Target, an AAA family ATPase from Bifidobacterium breve: MARIDLMNNERARSFFDGDLDVSRILRNISLETGVPITTDTLVLLDEIQECPRALTALKYFCEDAREYHVIATGSYMGIARHAGRTRSAKSVR

Starting nanobody: QVQLVESGGGLVQAGGSLRLSCAVSGRTSSYNSMGWFRQAPGKEREFVAGITWSDGSAYVADSAKGRFTISRDNAKNSVYLQMDSLKPEDTALYYCAATRALFGGDFWPEELFDYWGQGTQVTVSS

A model of the two together, with the target as the first chain:
């Protein structure tokens, strides 16, 4: 298992900056965790609400790399906060 | 607390179609993904299809690809499984389930699902 805690790992949050290339993201996770990532490796992204671009990256895994076992968890309050356009209007300021 | 109620099961001839519905009630903040699982007699329960509630990203197991389509209706708090080109091997008890997890691939372990419906029977005659 390759586990990333997006709340407590600033370096890992940066993996999702710029171009959301699935191969590059998986390589960075492997280097950060020291775990080789194959299609049998569980990749766990914890506290995903702390990295909204990681939510977007899940879509690219869905489109380009479905064979990888990528699972994300997080606070429902945090995820709702980033998904809700009307609620974030004030906090964007 | 989330409550799930499946409907739409029944008896259908091979090659036919059915549409399963899963009505969701309770706290919407308690789940991020919805899945359909099925259990045939004498077999372990297996993943069929899943959907991310917020954006509708859909996943379908290899056994159902090209035949089954999962969709959602946010206004009705409902998830649907459209099953086409049904085969006798699709005969099973079909469960709707909900989880807090999000998925980037086809691996949807049932152990992550906290809320389950009672199931609806689908029987496909040859």

The site combines helical residues of the target, including L55, L58, K59 and C62, a strand running from H69 to T73, and loop residues such as L42 and R66. The nanobody meets it mainly through CDR2 and CDR3. Numbering is sequential along each chain, without an antibody numbering scheme.

All structures and binding effects here are computed, and none has been tested experimentally. Mutations are always in the nanobody, and each mutant is compared with the parent, the best design so far.

## Mutant 1

What does S29N/D55E/L102W do to the starting design?

Prediction: The mutant is predicted to bind more tightly and becomes the parent. In CDR3, L102 lay against target L58 and I79. W102 gives up I79 but reaches I48, L55, A72 and T73, keeping L58 and the backbone hydrogen bond to A72. E55 loses the salt bridge to target K59, and N29 loses a faint contact with target Y76. The larger ring plausibly fills a hydrophobic hollow, though its contribution is not isolated.

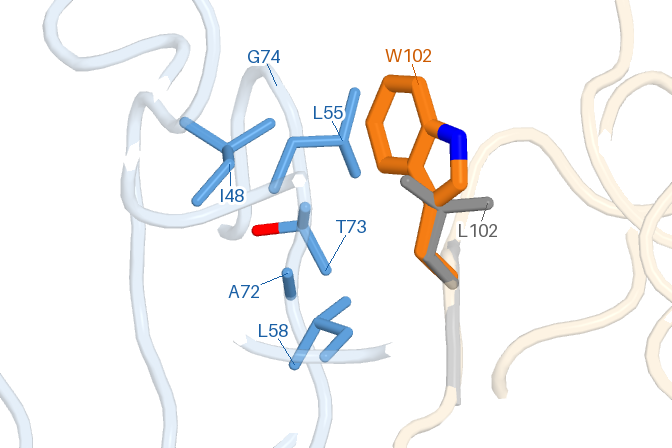
L102W (old side chain gray, new orange) is overlaid near target I48, L55, L58 and A72 (blue). The close-ups each come from a single predicted structure, whose polar contacts are dashed; the text counts only contacts that most of the models share.

## Mutant 2

How does F107V/E111D/L112M compare?

Prediction: Predicted binding is greatly reduced. F107 covered target L42, H69 and I71, whereas the shorter valine reaches only H69. M112 still meets I71, and position 111 has no lasting contact either way. The nanobody moves, bringing its S54 against target Y76 but breaking the bond from its A58 backbone to target R66. Lost coverage of the strand is a likely contributor.

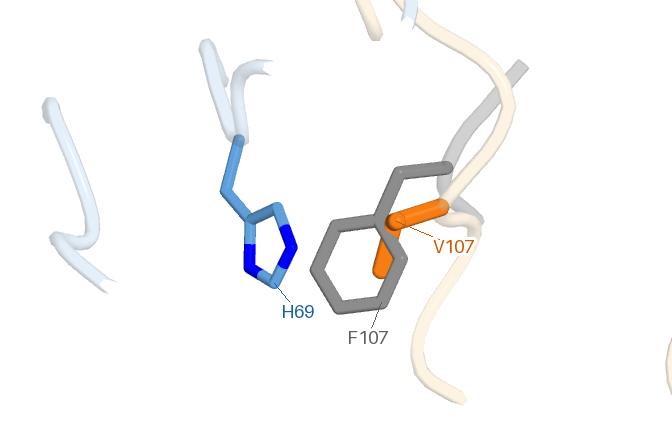
F107V is overlaid beside target H69.

## Mutant 3

What follows from A58E/W102S/F103V?

Prediction: This mutant is predicted to bind much more weakly. No reliable binding position emerges, so only the parent's contacts can guide an explanation. Serine is too small to replace W102 among target I48, L55 and L58, and valine offers I71 less surface than F103 did. The parent's A58 bonds to target R66 through its backbone, leaving glutamate's effect unclear.

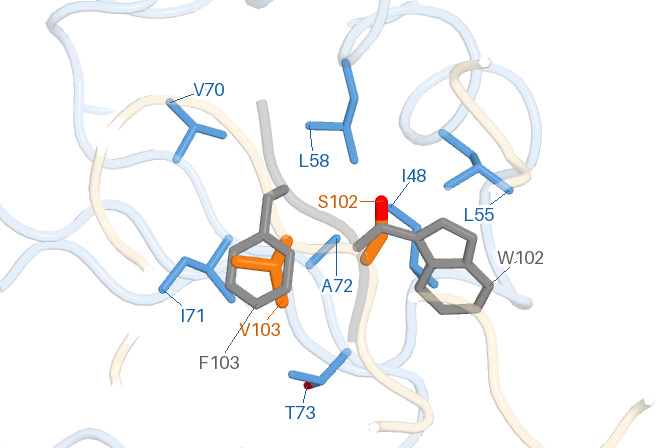
W102S/F103V is superimposed on the parent complex near target I48, L55, L58 and I71.

## Mutant 4

What is the effect of W102L/G104L/E111D?

Prediction: The combination is computed to be highly unfavorable, and its placement is uncertain. Leucine at 102 undoes the tryptophan's extra reach, while L104 adds bulk where glycine formed backbone bonds with target C62 and V70. The starting design docked with L102, so that reversal alone may not explain the loss.

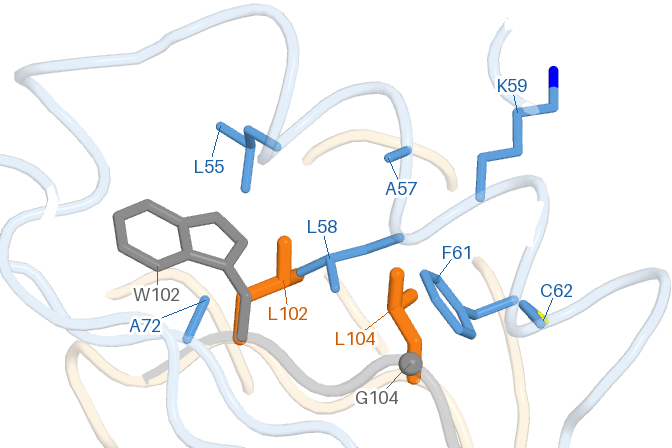
W102L/G104L is superimposed on the parent complex near target L55, L58, F61 and C62.

## Mutant 5

How does G104I/D106T/F107Y fare?

Prediction: Predicted binding is improved, and this becomes the parent. I104 keeps the backbone bond to target V70, loses the one to C62, and nestles against L58, F61, C62 and V70. T106 trades aspartate's salt bridge and backbone bond with R66 for a backbone bond to H69. Y107 preserves the contacts with L42, H69 and I71.

The nanobody also resettles: its W53 now meets target L58, K59 and C62, while its Y59 leaves C62 and W102 leaves L58. Added hydrophobic burial probably outweighs the lost salt bridge, but the three mutations share the result.

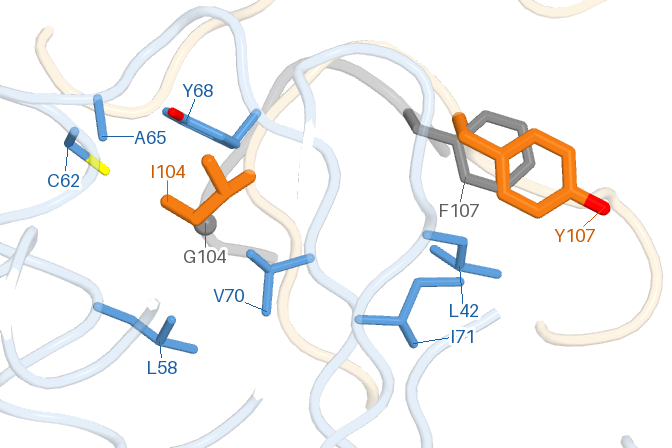
G104I/F107Y is shown with target L42, L58, C62, V70 and I71.

## Mutant 6

What happens with G56D/Y59H/I104P?

Prediction: Much weaker binding is predicted, with no dependable docking. Proline lacks a backbone NH and constrains the chain, which could disrupt the pairing of position 104 with target V70. In CDR2, G56 and Y59 both engaged target R66, through a backbone bond and side-chain contact respectively, and these may also suffer.

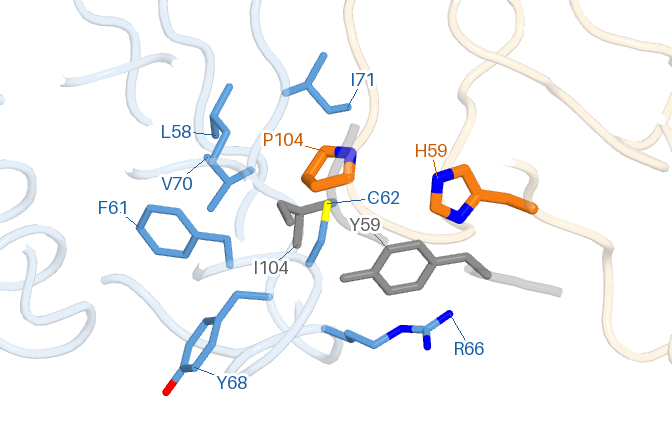
I104P/Y59H is shown with target L58, F61, R66 and V70.

## Mutant 7

Where does W53R/I104L/Y107N lead?

Prediction: The mutations are computed to be strongly unfavorable, leaving the arrangement unresolved. Arginine puts a positive charge where W53 rested against target L58, C62 and the likewise positive K59. Asparagine removes the ring that covered L42, H69 and I71. Either could matter, as could leucine's different branching at 104.

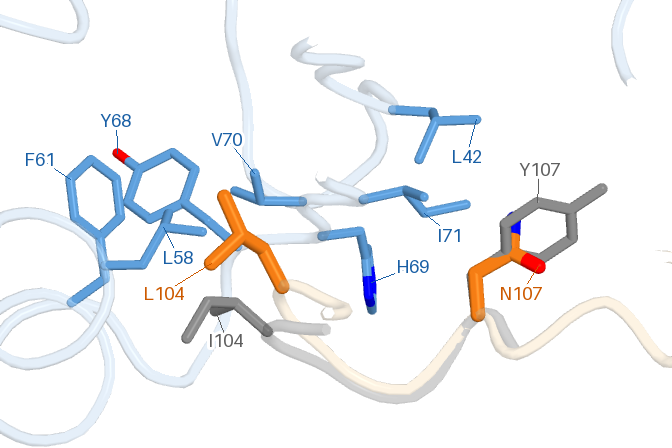
I104L/Y107N is superimposed on the parent complex near target L42, L58, V70 and I71.

## Mutant 8

What does F103V/I104F/T106N change?

Prediction: Predicted binding drops sharply. F104 keeps the backbone bond to target V70, but its ring reaches only L58 and C62, missing F61 and V70. V103 still touches I71, and N106 still bonds to H69. As the nanobody shifts, its W53 leaves the helix, while its E55 and S57 meet target K59 and C62. A flat ring may fit here less well than isoleucine.

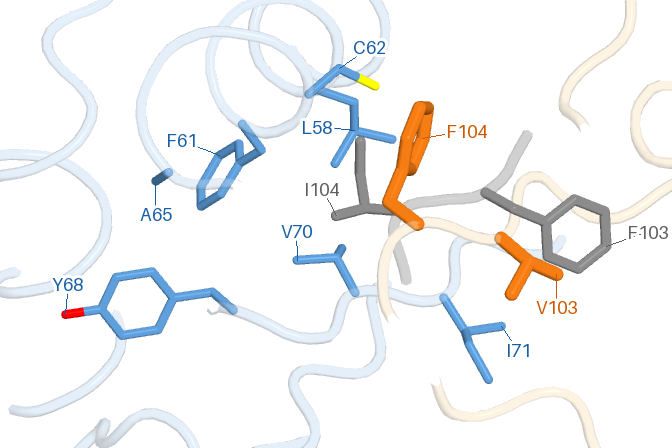
I104F/F103V is shown with target L58, F61, C62, V70 and I71.

## Mutant 9

What is expected of I104L/G105I/E111D?

Prediction: The mutant is predicted to bind far more weakly and cannot be placed reliably. G105 only brushed target R66, Y68 and H69, but isoleucine there could crowd them or restrict the CDR3 backbone. L104 reshapes the neighboring hydrophobic contact, while E111 had no persistent partner.

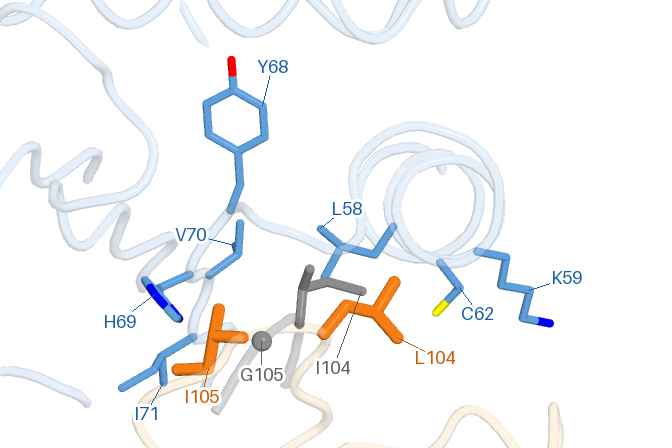
I104L/G105I is superimposed on the parent complex near target L58, C62, Y68 and H69.

## Mutant 10

How does G56V/Y59M/G105N affect binding?

Prediction: It is computed to be very unfavorable. N105 turns glancing contacts into hydrogen bonds with the target backbone at R66 and Y68, but positions 56 and 59 both let go of R66. The repositioned nanobody gains an N32 bond to target G74, an R100 salt bridge to target E47 and a W102 contact with L58, while W53 loses the helix. The new contacts apparently cannot offset the CDR2 losses.

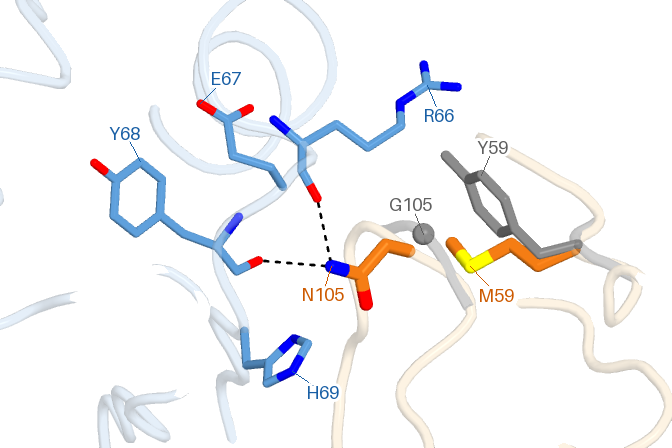
G105N/Y59M is overlaid near target R66, Y68 and H69.

## Mutant 11

What comes of Y59F/W102Y/L112T?

Prediction: Predicted binding is much reduced, and no clear binding mode appears. Tyrosine offers target I48, L55 and A72 a smaller, more polar ring than W102. Threonine shortens the side chain that met I71 and I79, and F59 drops a hydroxyl near R66. Reduced hydrophobic contact is a plausible cause.

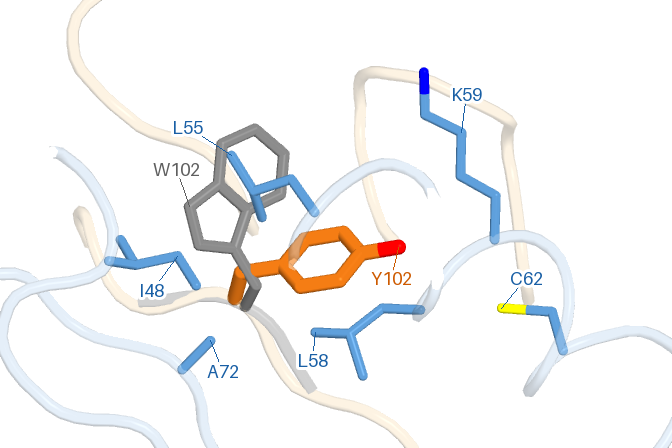
W102Y is superimposed on the parent complex near target I48, L55 and A72.

## Mutant 12

How does T106N/Y107R/P109Q perform?

Prediction: It is predicted to bind much more weakly. R107 bonds to the target's D40 backbone and retains H69, but abandons L42 and I71. N106 merely grazes H69, losing threonine's bond, while Q109 still meets I71. The nanobody shifts, with W102 regaining L58 and W53 leaving the helix. Arginine seems a poor substitute for a ring on this largely nonpolar patch.

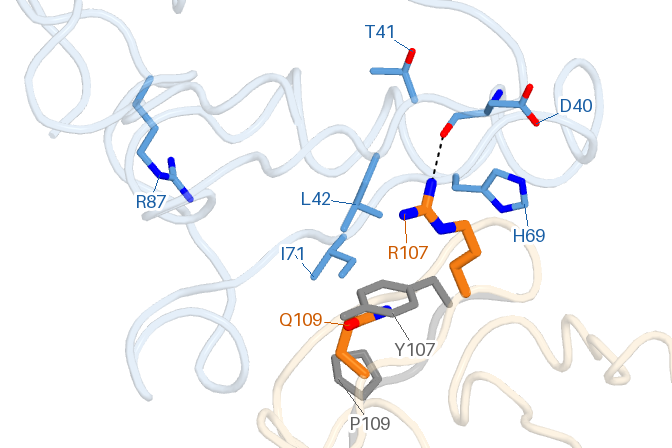
Y107R/P109Q is shown with target D40, L42, H69 and I71.

## Mutant 13

What does W53Y/A58G/Y59H do?

Prediction: A large loss of binding is predicted. Y53 holds none of tryptophan's contacts with target L58, K59 and C62. G58 loses the backbone bond to R66 and only skims R66 and V92, while H59 leaves R66 for a faint touch on V92. W102 regains L58 as the nanobody moves. All three mutations lie in CDR2, suggesting that this loop's hold matters.

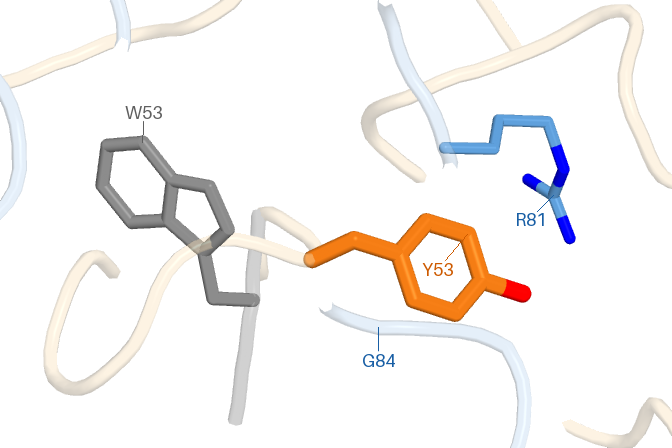
W53Y is overlaid near target R81 and G84.

## Mutant 14

What results from G56D/F103P/I104L?

Prediction: The set is computed to be highly unfavorable, without a trustworthy docked structure. Proline removes the ring that lay on target I71 and may bend the backbone between positions 102 and 104, which pair with A72 and V70. D56 could disturb the backbone bond to R66, and L104 alters the fit against the helix.

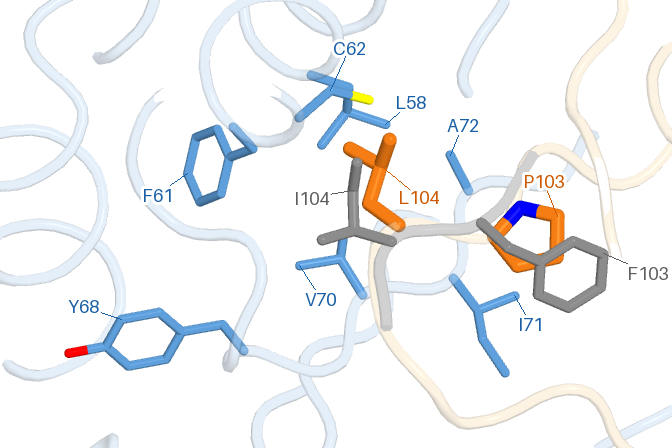
I104L/F103P is superimposed on the parent complex near target L58, V70, I71 and A72.

## Mutant 15

How does G56A/Y107P/L112F compare?

Prediction: Predicted binding falls steeply, and the placement is uncertain. Proline is unlikely to span target L42, H69 and I71 as Y107 did. F112 adds bulk beside I71 and I79, and A56 limits backbone freedom near R66. Their separate effects are unknown.

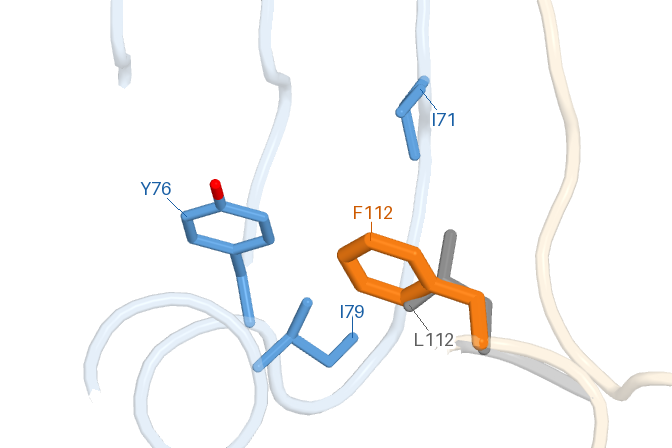
L112F is superimposed on the parent complex near target I71, Y76 and I79.

## Mutant 16

What happens with W102L/I104L/T106D?

Prediction: The mutant is predicted to bind far more weakly, with no well-defined position on the target. The leucines change both side chains facing the hydrophobic region around target L55, L58 and F61, and D106 adds charge beside H69. Every mutant containing L104 so far has fared badly, but each carries other mutations too.

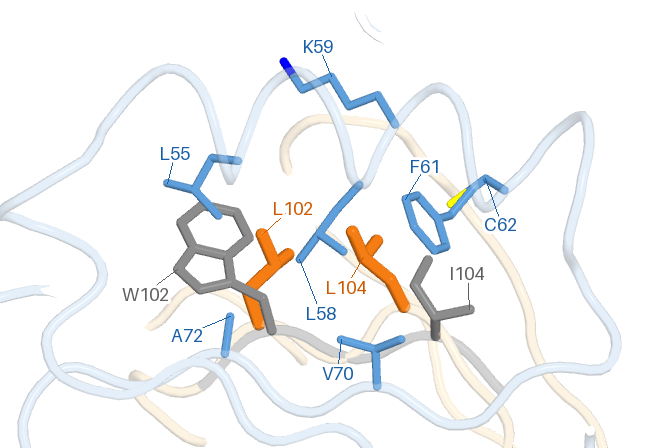
I104L/W102L is superimposed on the parent complex near target L55, L58, F61 and V70.

## Mutant 17

What is the effect of W102L/T106D/Y107F?

Prediction: Predicted binding is greatly reduced, and docking is unreliable. The parent's contacts at stake are W102 with target I48, L55 and A72, T106 with H69, and Y107 with L42, H69 and I71. All three replacements occurred together in the starting design, alongside G104. Their suitability may therefore depend on the rest of the loop, including I104.

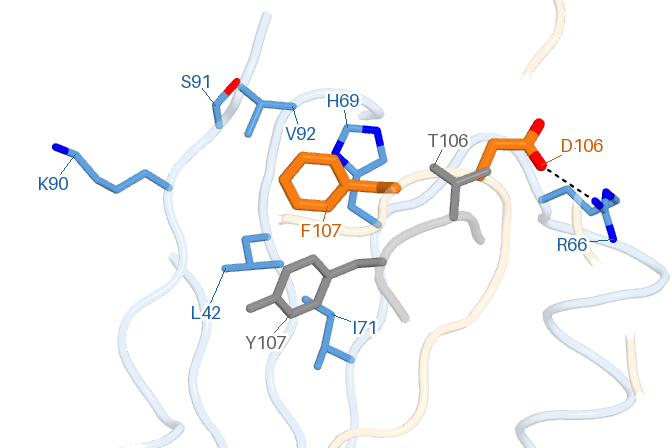
Y107F/T106D is shown with target L42, R66, H69 and I71.

## Mutant 18

How does G56H/G105L/Y107R fare?

Prediction: It is computed to be strongly unfavorable and yields no convincing complex. Bulky residues replace two glycines close to target R66, possibly straining the loops, and arginine again displaces the ring covering L42 and I71.

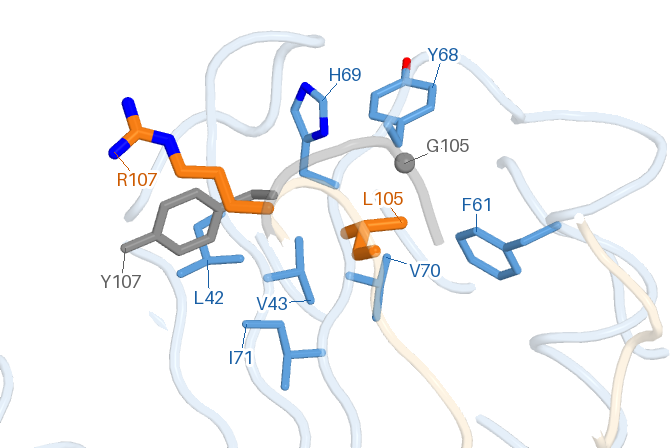
G105L/Y107R is superimposed on the parent complex near target L42, Y68, H69 and I71.

## What the target favors

The best design is mutant 5, which carries S29N/D55E/L102W/G104I/D106T/F107Y. It is predicted to bind much more tightly than the start, with a confidently modeled interface.

Final sequence: QVQLVESGGGLVQAGGSLRLSCAVSGRTNSYNSMGWFRQAPGKEREFVAGITWSEGSAYVADSAKGRFTISRDNAKNSVYLQMDSLKPEDTALYYCAATRAWFIGTYWPEELFDYWGQGTQVTVSS

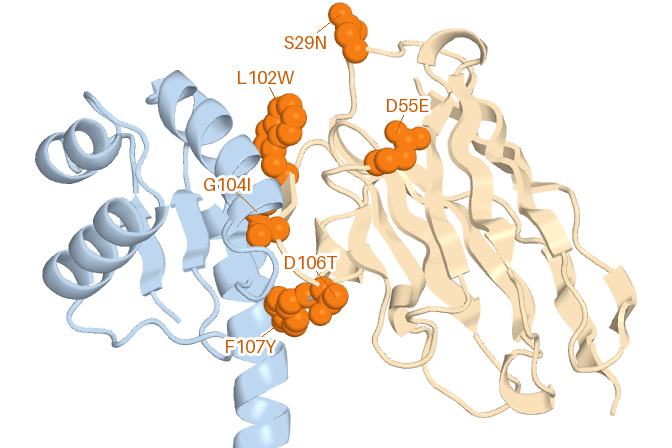
The final complex shows the target in pale blue and the nanobody in pale orange, with side chains changed from the start as orange spheres.

Because mutations always came in groups, single-position preferences are inferences. The predictions favor a CDR3 that pairs its backbone with the target strand at V70 and A72 and covers the neighboring hydrophobic surface. That means a large ring at 102 (tryptophan) for target I48 and L55, isoleucine at 104 for L58, F61 and C62, and an aromatic residue at 107 for L42, H69 and I71. Nanobody F103, P109 and L112 complete the cover over I71, and T106 bonds to H69.

In CDR2, the predictions favor W53 against the helix, with G56, A58 and Y59 holding target R66. They disfavor smaller side chains at 102, nonaromatic residues at 107, new prolines along the strand, and replacement of G56 or G105. Salt bridges to target K59 and R66 appear dispensable, and new polar bonds do not appear to compensate for lost hydrophobic contact.